Side-chain preferences of a minibinder against Cla_0113

The starting design is a 64-residue, three-helix minibinder that lies against the helices of its target, the nucleoid-associated protein Cla_0113 from Campylobacter lari. All structures and binding effects described here are computed, not observed.

Target sequence: MFENMDFSKMGELLTKAQEKANELEQEALKKEFSAKSGGGLVKVSANGKGEIIDINIDDSLLEDKESMQILLIAAINDVMKMVEQNKKSMASNLFSGMGVL

Starting binder sequence: SIFAAFLDEIEENEERFARFLVRLALESSGSSSELSSSEYEELVRRARRAVRRAIRRTRRQLAQ

Predicted starting complex, target first:
């Protein structure tokens, strides 16, 4: 019996996980993340797929191109980390929900 | 994608996932009470190989 053990359910589990992951992708599209830099002088928003959907820049930065660029890069990188962390969190919850623990 | 991140979770937790598959298979067969420790670990090694093959195949399919 053990010598003929069969792990064919692996394929079924992966198929079901893929179906659930696709549902979670649709939920992620509805989520918004934002990050601020420079004490709020720059705010960038993105959805759960990582598309940037809004950028707000305080008028005080319009005369300071270098500070604007630095603060934009910071806010964009931070919001992309949030998107990536949400994706990993959803995948981790899917993995844990299978009962592996 | 979330699914790609899920495959990453399996690979990062390969031993635990392999033991999970062995538990599922033993529950299906109803014969877990007769296993020696060495027989159990052999099943785990087989499960790990099956996991690696399945993940590799799945990643190839996603790349197409």
């Amino acid at each position: 019996m053990f010598e003929n053990m069969d792990f064919s359910k692996m394929g079924e589990l992966l198929t079901k996980a893929q179906e659930k992951a696709n549902e979670l992708e649709q939920e992620a599209l509805k989520k918004e993340f934002s990050a601020k830099s420079g004490g709020g002088l720059v705010k960038v928003s993105a959805n759960g797929k990582g598309e940037i959907i809004d950028i707000n820049i305080d008028d005080s930065l319009l005369e300071d191109k270098e500070s604007m660029q630095i603060l934009l890069i910071a806010a964009i990188n931070d919001v992309m980390k949030m998107v990536e962390q949400n994706k990993k969190s959803m995948a981790s919850n899917l993995f844990s929900g299978m009962g592996v623990l | 994608s979330i699914f790609a991140a899920f495959l990453d979770e399996i690979e990062e937790n390969e031993e635990r996932f392999a033991r999970f598959l062995v538990r599922l298979a033993l529950e299906s067969s109803g014969s877990s009470s007769e296993l020696s420790s060495s027989e159990y670990e052999e099943l785990v090694r087989r499960a790990r190989r099956a996991v690696r093959r399945a993940i590799r195949r799945t990643r190839r399919q996603l790349a197409q």

On the binder's first helix, I2 sits among target A21, L24, E25, K87, M90 and A91, with binder F3 and F6 covering adjacent surface. The second helix brings F17 and F20 to the target's C-terminal end, and the third lies along its N-terminal segment.

The R16K/F20A variant shows poorer predicted binding than the start. Binder K16 keeps the arginine's contact with target L101, but A20 reaches only target V100, where phenylalanine also covered G99. Losing the ring may be the cost, although the mutations are not separated.

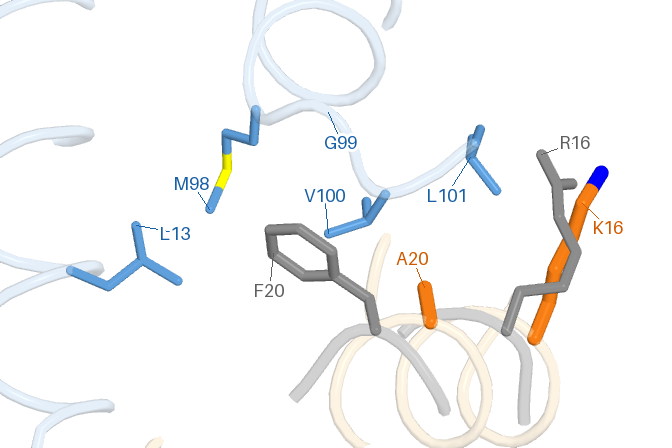
F20A and R16K, with old side chains gray, new ones orange, and target L13, M98, G99, V100 and L101 blue. Each close-up shows one of several predicted models, with close polar atoms joined by dashes; the description keeps to bonds found in a majority of the models.

For I2Q/N13V/E39T/L43K, the prediction is far worse. Originally, binder I2 bridges two target helices, N13 meets target F95 and L43 meets target F2, while E39 has no stable partner. The variant cannot be placed reliably, so its contacts offer no explanation.

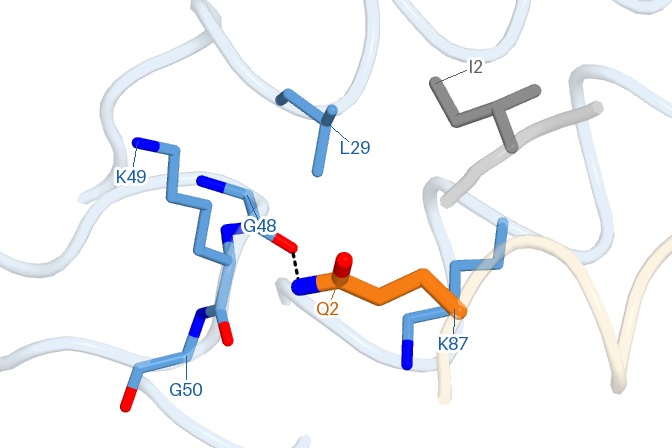
I2Q, with the old binder laid onto the new pose, beside target L29, G48, K49, G50 and K87.

With S1Q/E9V, modelled target engagement is comparable to the start. Binder position 1 remains peripheral. V9 retains the glutamate's contacts with target S92 and F95 and adds K88 and A91, suggesting that the charge is dispensable.

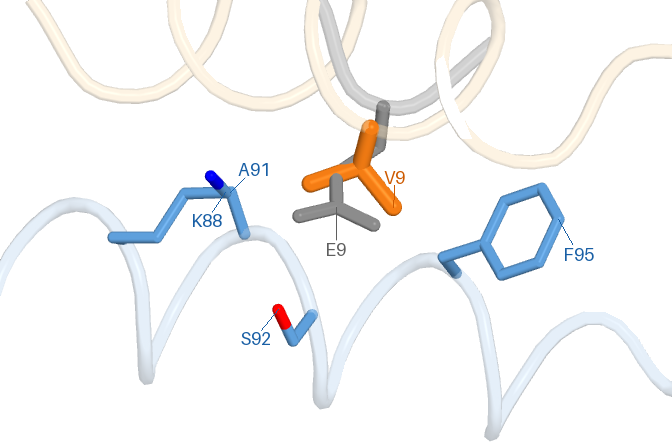
E9V beside target K88, A91, S92 and F95.

If R16K/F17W/Q61R is tested, it is expected to come out level with the start. Binder W17 rests on target F95 instead of the phenylalanine's partners M10, M98 and V100, and K16 leaves target L101. Binder position 61, previously free, hydrogen-bonds to target Q18, so gains and losses may cancel.

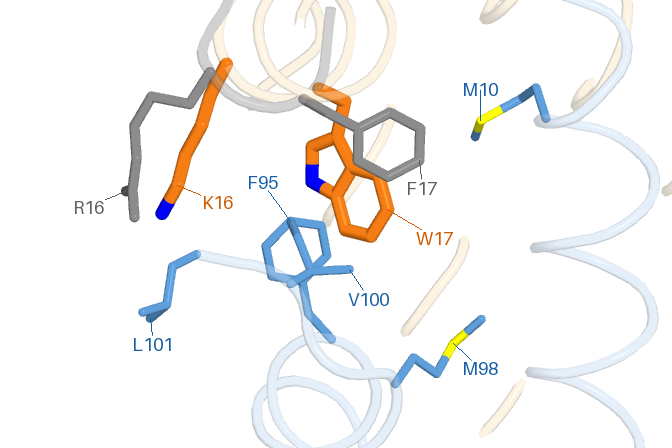
F17W and R16K beside target M10, F95, M98, V100 and L101.

The F3N/F6V/L43I variant shows essentially unchanged predicted binding. Binder position 3 trades packing against target A17, Q18 and A21 for a hydrogen bond to N22. The smaller V6 keeps target F95 and gains A91 but gives up A17, L94 and M98, while I43 still meets target F2. The contacts do not explain why losing two rings costs so little.

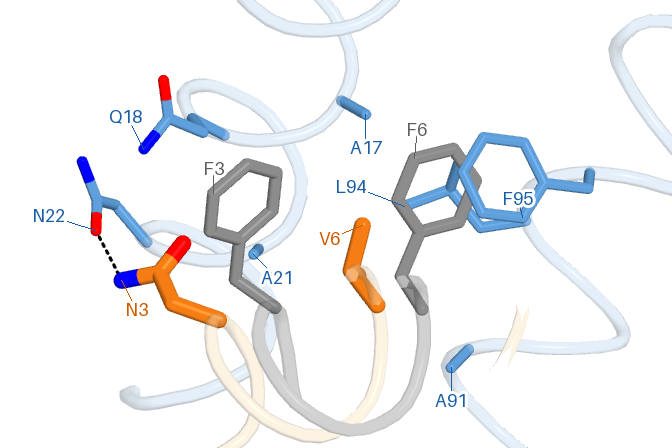
F6V and F3N beside target A17, Q18, A21, N22, A91, L94 and F95.

For I2K/A5Y/L7S, the computed result is far worse, and the start remains the current lead. Binder A5 and L7 originally only graze the target, whereas I2 is well surrounded. A charge in that largely nonpolar site could be costly, as could losing a leucine that may support the fold, but no reliable pose emerges to test either idea.

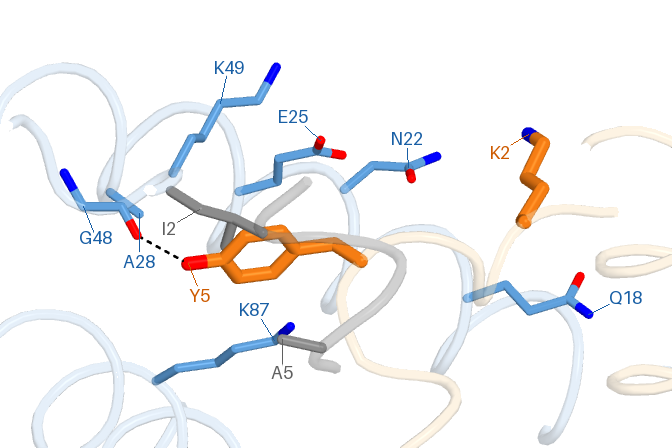
I2K and A5Y, with the old binder laid onto the new pose, beside target Q18, N22, E25, A28 and K87.

With A5L/L24E/V51A/Q61R, modelled engagement improves, and this variant becomes the current lead. Binder L5 lies against target K87 and K88, whose long side chains offer nonpolar surface that alanine scarcely reached. Binder position 24, formerly just brushing target L13, forms a salt bridge with target K9. A51 keeps target M10, and R61 has no steady partner. Positions 5 and 24 are the likeliest contributors, though neither is isolated.

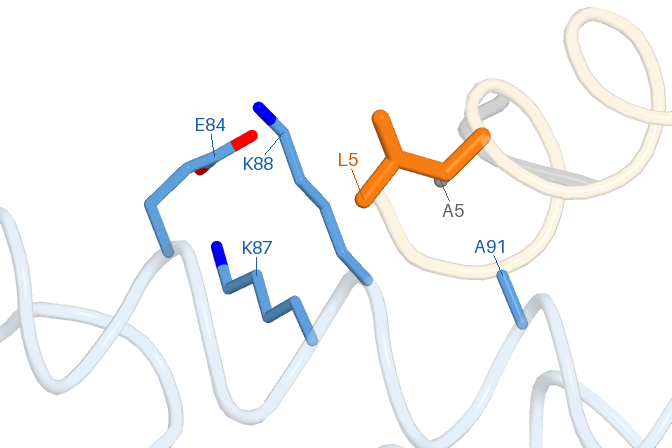
A5L beside target E84, K87, K88 and A91.

If L21V/T58N is tested, it is expected to come out slightly ahead of the current lead. Binder V21 touches target F7 as well as the leucine's partner M10, while N58 stays marginal, near target L14 and now Q18. Since binder A51 and A54 lose target M10, the small gain may reflect repacking. Both mutations are carried forward.

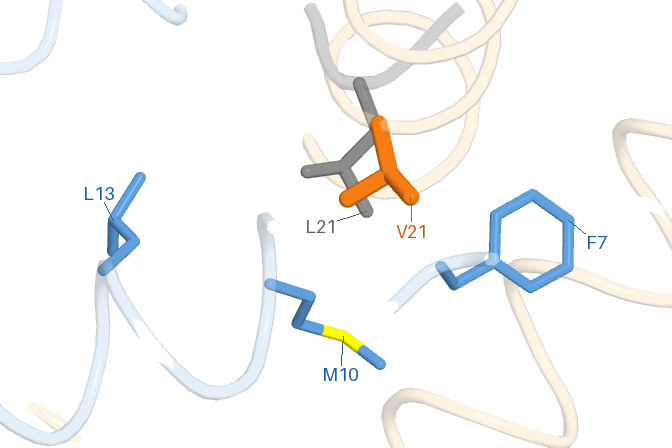
L21V beside target F7, M10 and L13.

The R16K/F17W/L35V variant shows better predicted binding and becomes the current lead. Binder W17 keeps the phenylalanine's contacts with target M10, M98 and V100 and extends to L13 and L14. K16 holds target L101, and V35 releases target F2. The larger indole plausibly fills this hydrophobic patch more completely. R16K and F17W earlier brought no gain when the ring lay elsewhere, so any benefit appears to depend on the surrounding sequence.

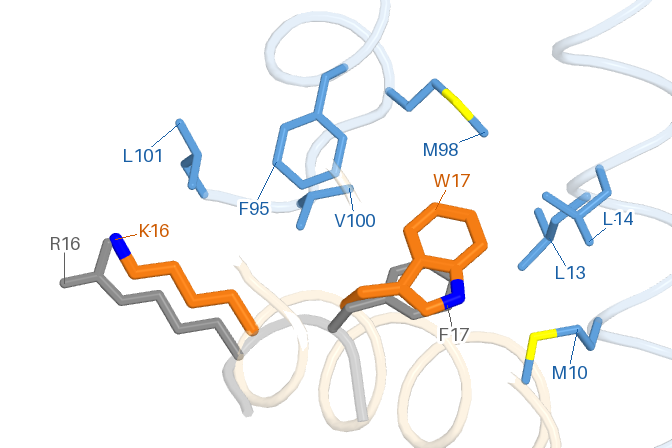
F17W and R16K beside target M10, L13, L14, M98, V100 and L101.

For F3Q/K16I/F20S/A47Y, the prediction is far worse. Binder Q3 keeps target A21 and hydrogen-bonds to N22 but leaves A17 and Q18. I16 loses target L101, and S20 only skims target V100, where the ring also covered L13, M98 and G99. Binder position 47, formerly marginal, now meets target M5, F7, M10 and the D6 backbone, which apparently cannot offset the lost packing.

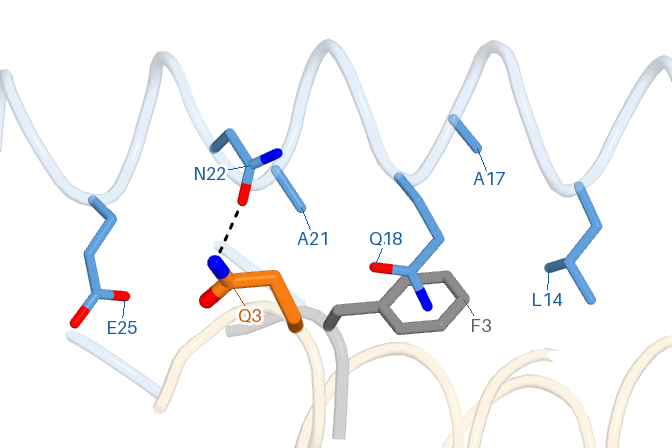
F3Q beside target L14, A17, Q18, A21, N22 and E25.

With W17F/A25L, modelled engagement is reduced. Binder F17 retains target M10 and V100 but loses L13, L14 and M98. L25 keeps target M5 and exchanges K9 for F7. The result fits a preference for tryptophan in this background, although the bulkier residue at 25 may share responsibility.

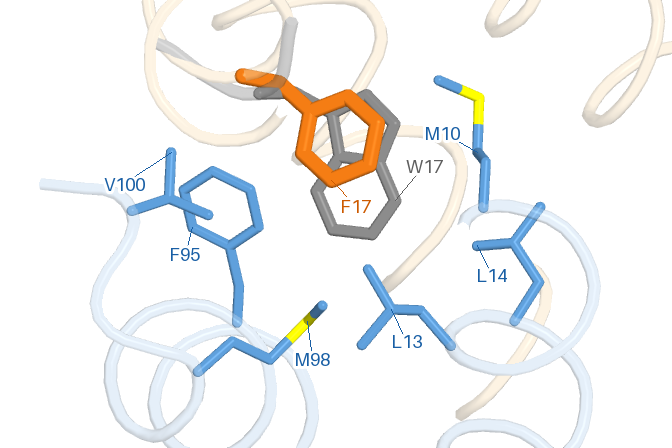
W17F beside target M10, L13, L14, M98 and V100.

If F3N/K16M is tested, it is expected to fall far behind the current lead. Binder N3 hydrogen-bonds to target N22 but loses A17, while M16 adds target V100 to L101. Nearby, binder W17 loses target V100 and F20 loses target L13. Because F3N was tolerated earlier in another combination, the penalty may involve this disturbance of the second helix as well as the missing ring.

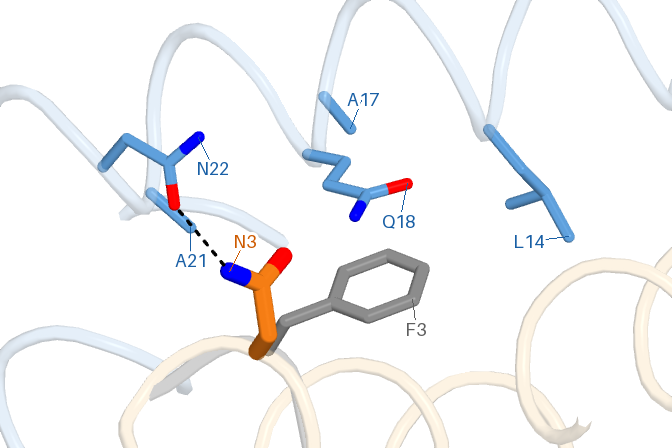
F3N beside target L14, A17, Q18, A21 and N22.

The E24S/A25D variant shows poorer predicted binding. Binder S24 still touches target K9 but lacks a complementary charge and no longer reaches L13. D25 keeps target M5, loses K9 and places a carboxylate near target D6. Lost attraction and added repulsion are both plausible causes.

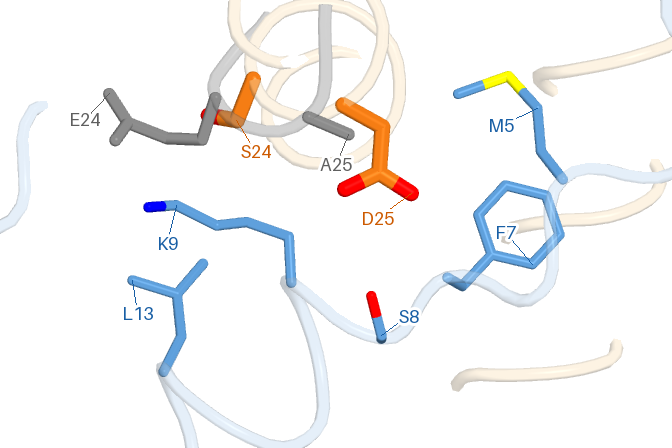
A25D and E24S beside target M5, F7, S8, K9 and L13.

For I2Q/R23Q, the prediction is no real difference, and the current lead stands. Binder Q2 keeps target A21 and the backbone hydrogen bond to E25, leaves L24, M90 and A91, and bonds to the K87 backbone, perhaps in compensation. Q23 loses the arginine's hydrogen bond to the target G99 backbone. Glutamine at position 2 is thus tolerable here, despite its presence in an earlier, much poorer variant.

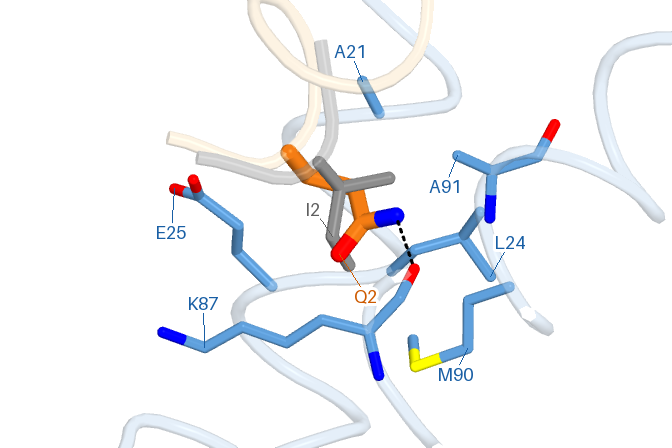
I2Q beside target A21, L24, E25, K87, M90 and A91.

With F3M/L5N/V21I, modelled engagement is reduced. Binder M3 keeps target A17 and Q18 but loses A21, N5 trades packing on target K87 for a hydrogen bond to E84, and I21 adds target F7 to M10. Binder W17 also withdraws from target L13 and L14, so thinner packing on either helix could be responsible.

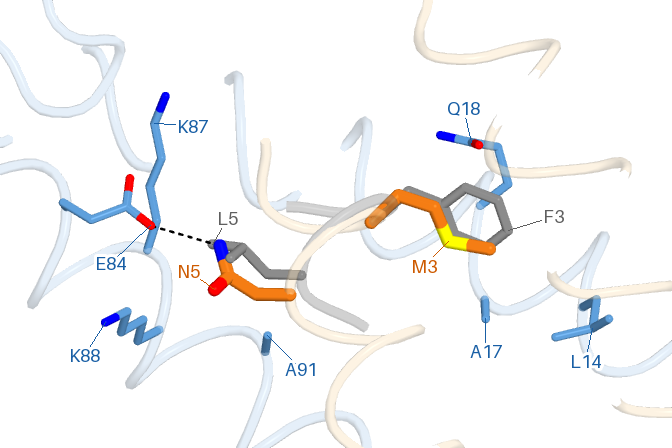
F3M and L5N beside target A17, Q18, E84, K87 and K88.

If E9I/F20Y/L43K is tested, it is expected to come out level with the current lead, which is retained. Binder Y20 preserves the phenylalanine's contacts and adds a hydrogen bond to the target M98 backbone. I9 adds target A91 to S92 and F95, and K43, like leucine, meets target F2. The ring at 20 seems to matter more than the added hydroxyl.

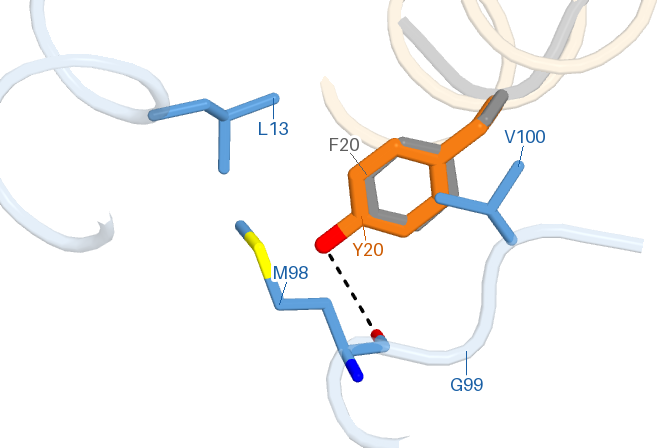
F20Y beside target L13, M98, G99 and V100.

The best design overall carries A5L, R16K, F17W, L21V, L24E, L35V, V51A, T58N and Q61R. Its interface is modelled with confidence, and it is predicted to bind far better than the start.

Final binder sequence: SIFALFLDEIEENEEKWARFVVREALESSGSSSEVSSSEYEELVRRARRAARRAIRRNRRRLAQ

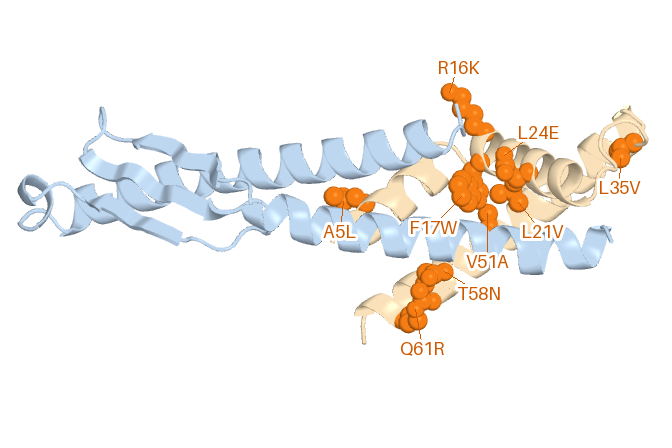
The final complex, with the target pale blue, the binder pale orange, and side chains that differ from the start as orange spheres.

Against this target, the predictions favor broad nonpolar coverage from the binder's first two helices. On the first, I2 bridges the target helices, F3 covers target A17 and A21, L5 lies along target K87 and K88, and F6 meets target L94, F95 and M98. On the second, they favor a tryptophan at 17 that reaches target L13 and L14, phenylalanine or tyrosine at 20 against the C-terminal loop, and a compact aliphatic residue at 21 on target M10. Beside these, glutamate at 24 complements target K9, and alanine suits 25.

Binder positions 9 and 43 accept both charged and aliphatic side chains. The predictions discourage small residues at 20 and an acid at 25 near target D6, and they tolerate polar replacements at 2 and 3 only in some combinations. Since every variant combines mutations, these preferences are inferred, but new hydrogen bonds do not dependably make up for lost hydrophobic packing.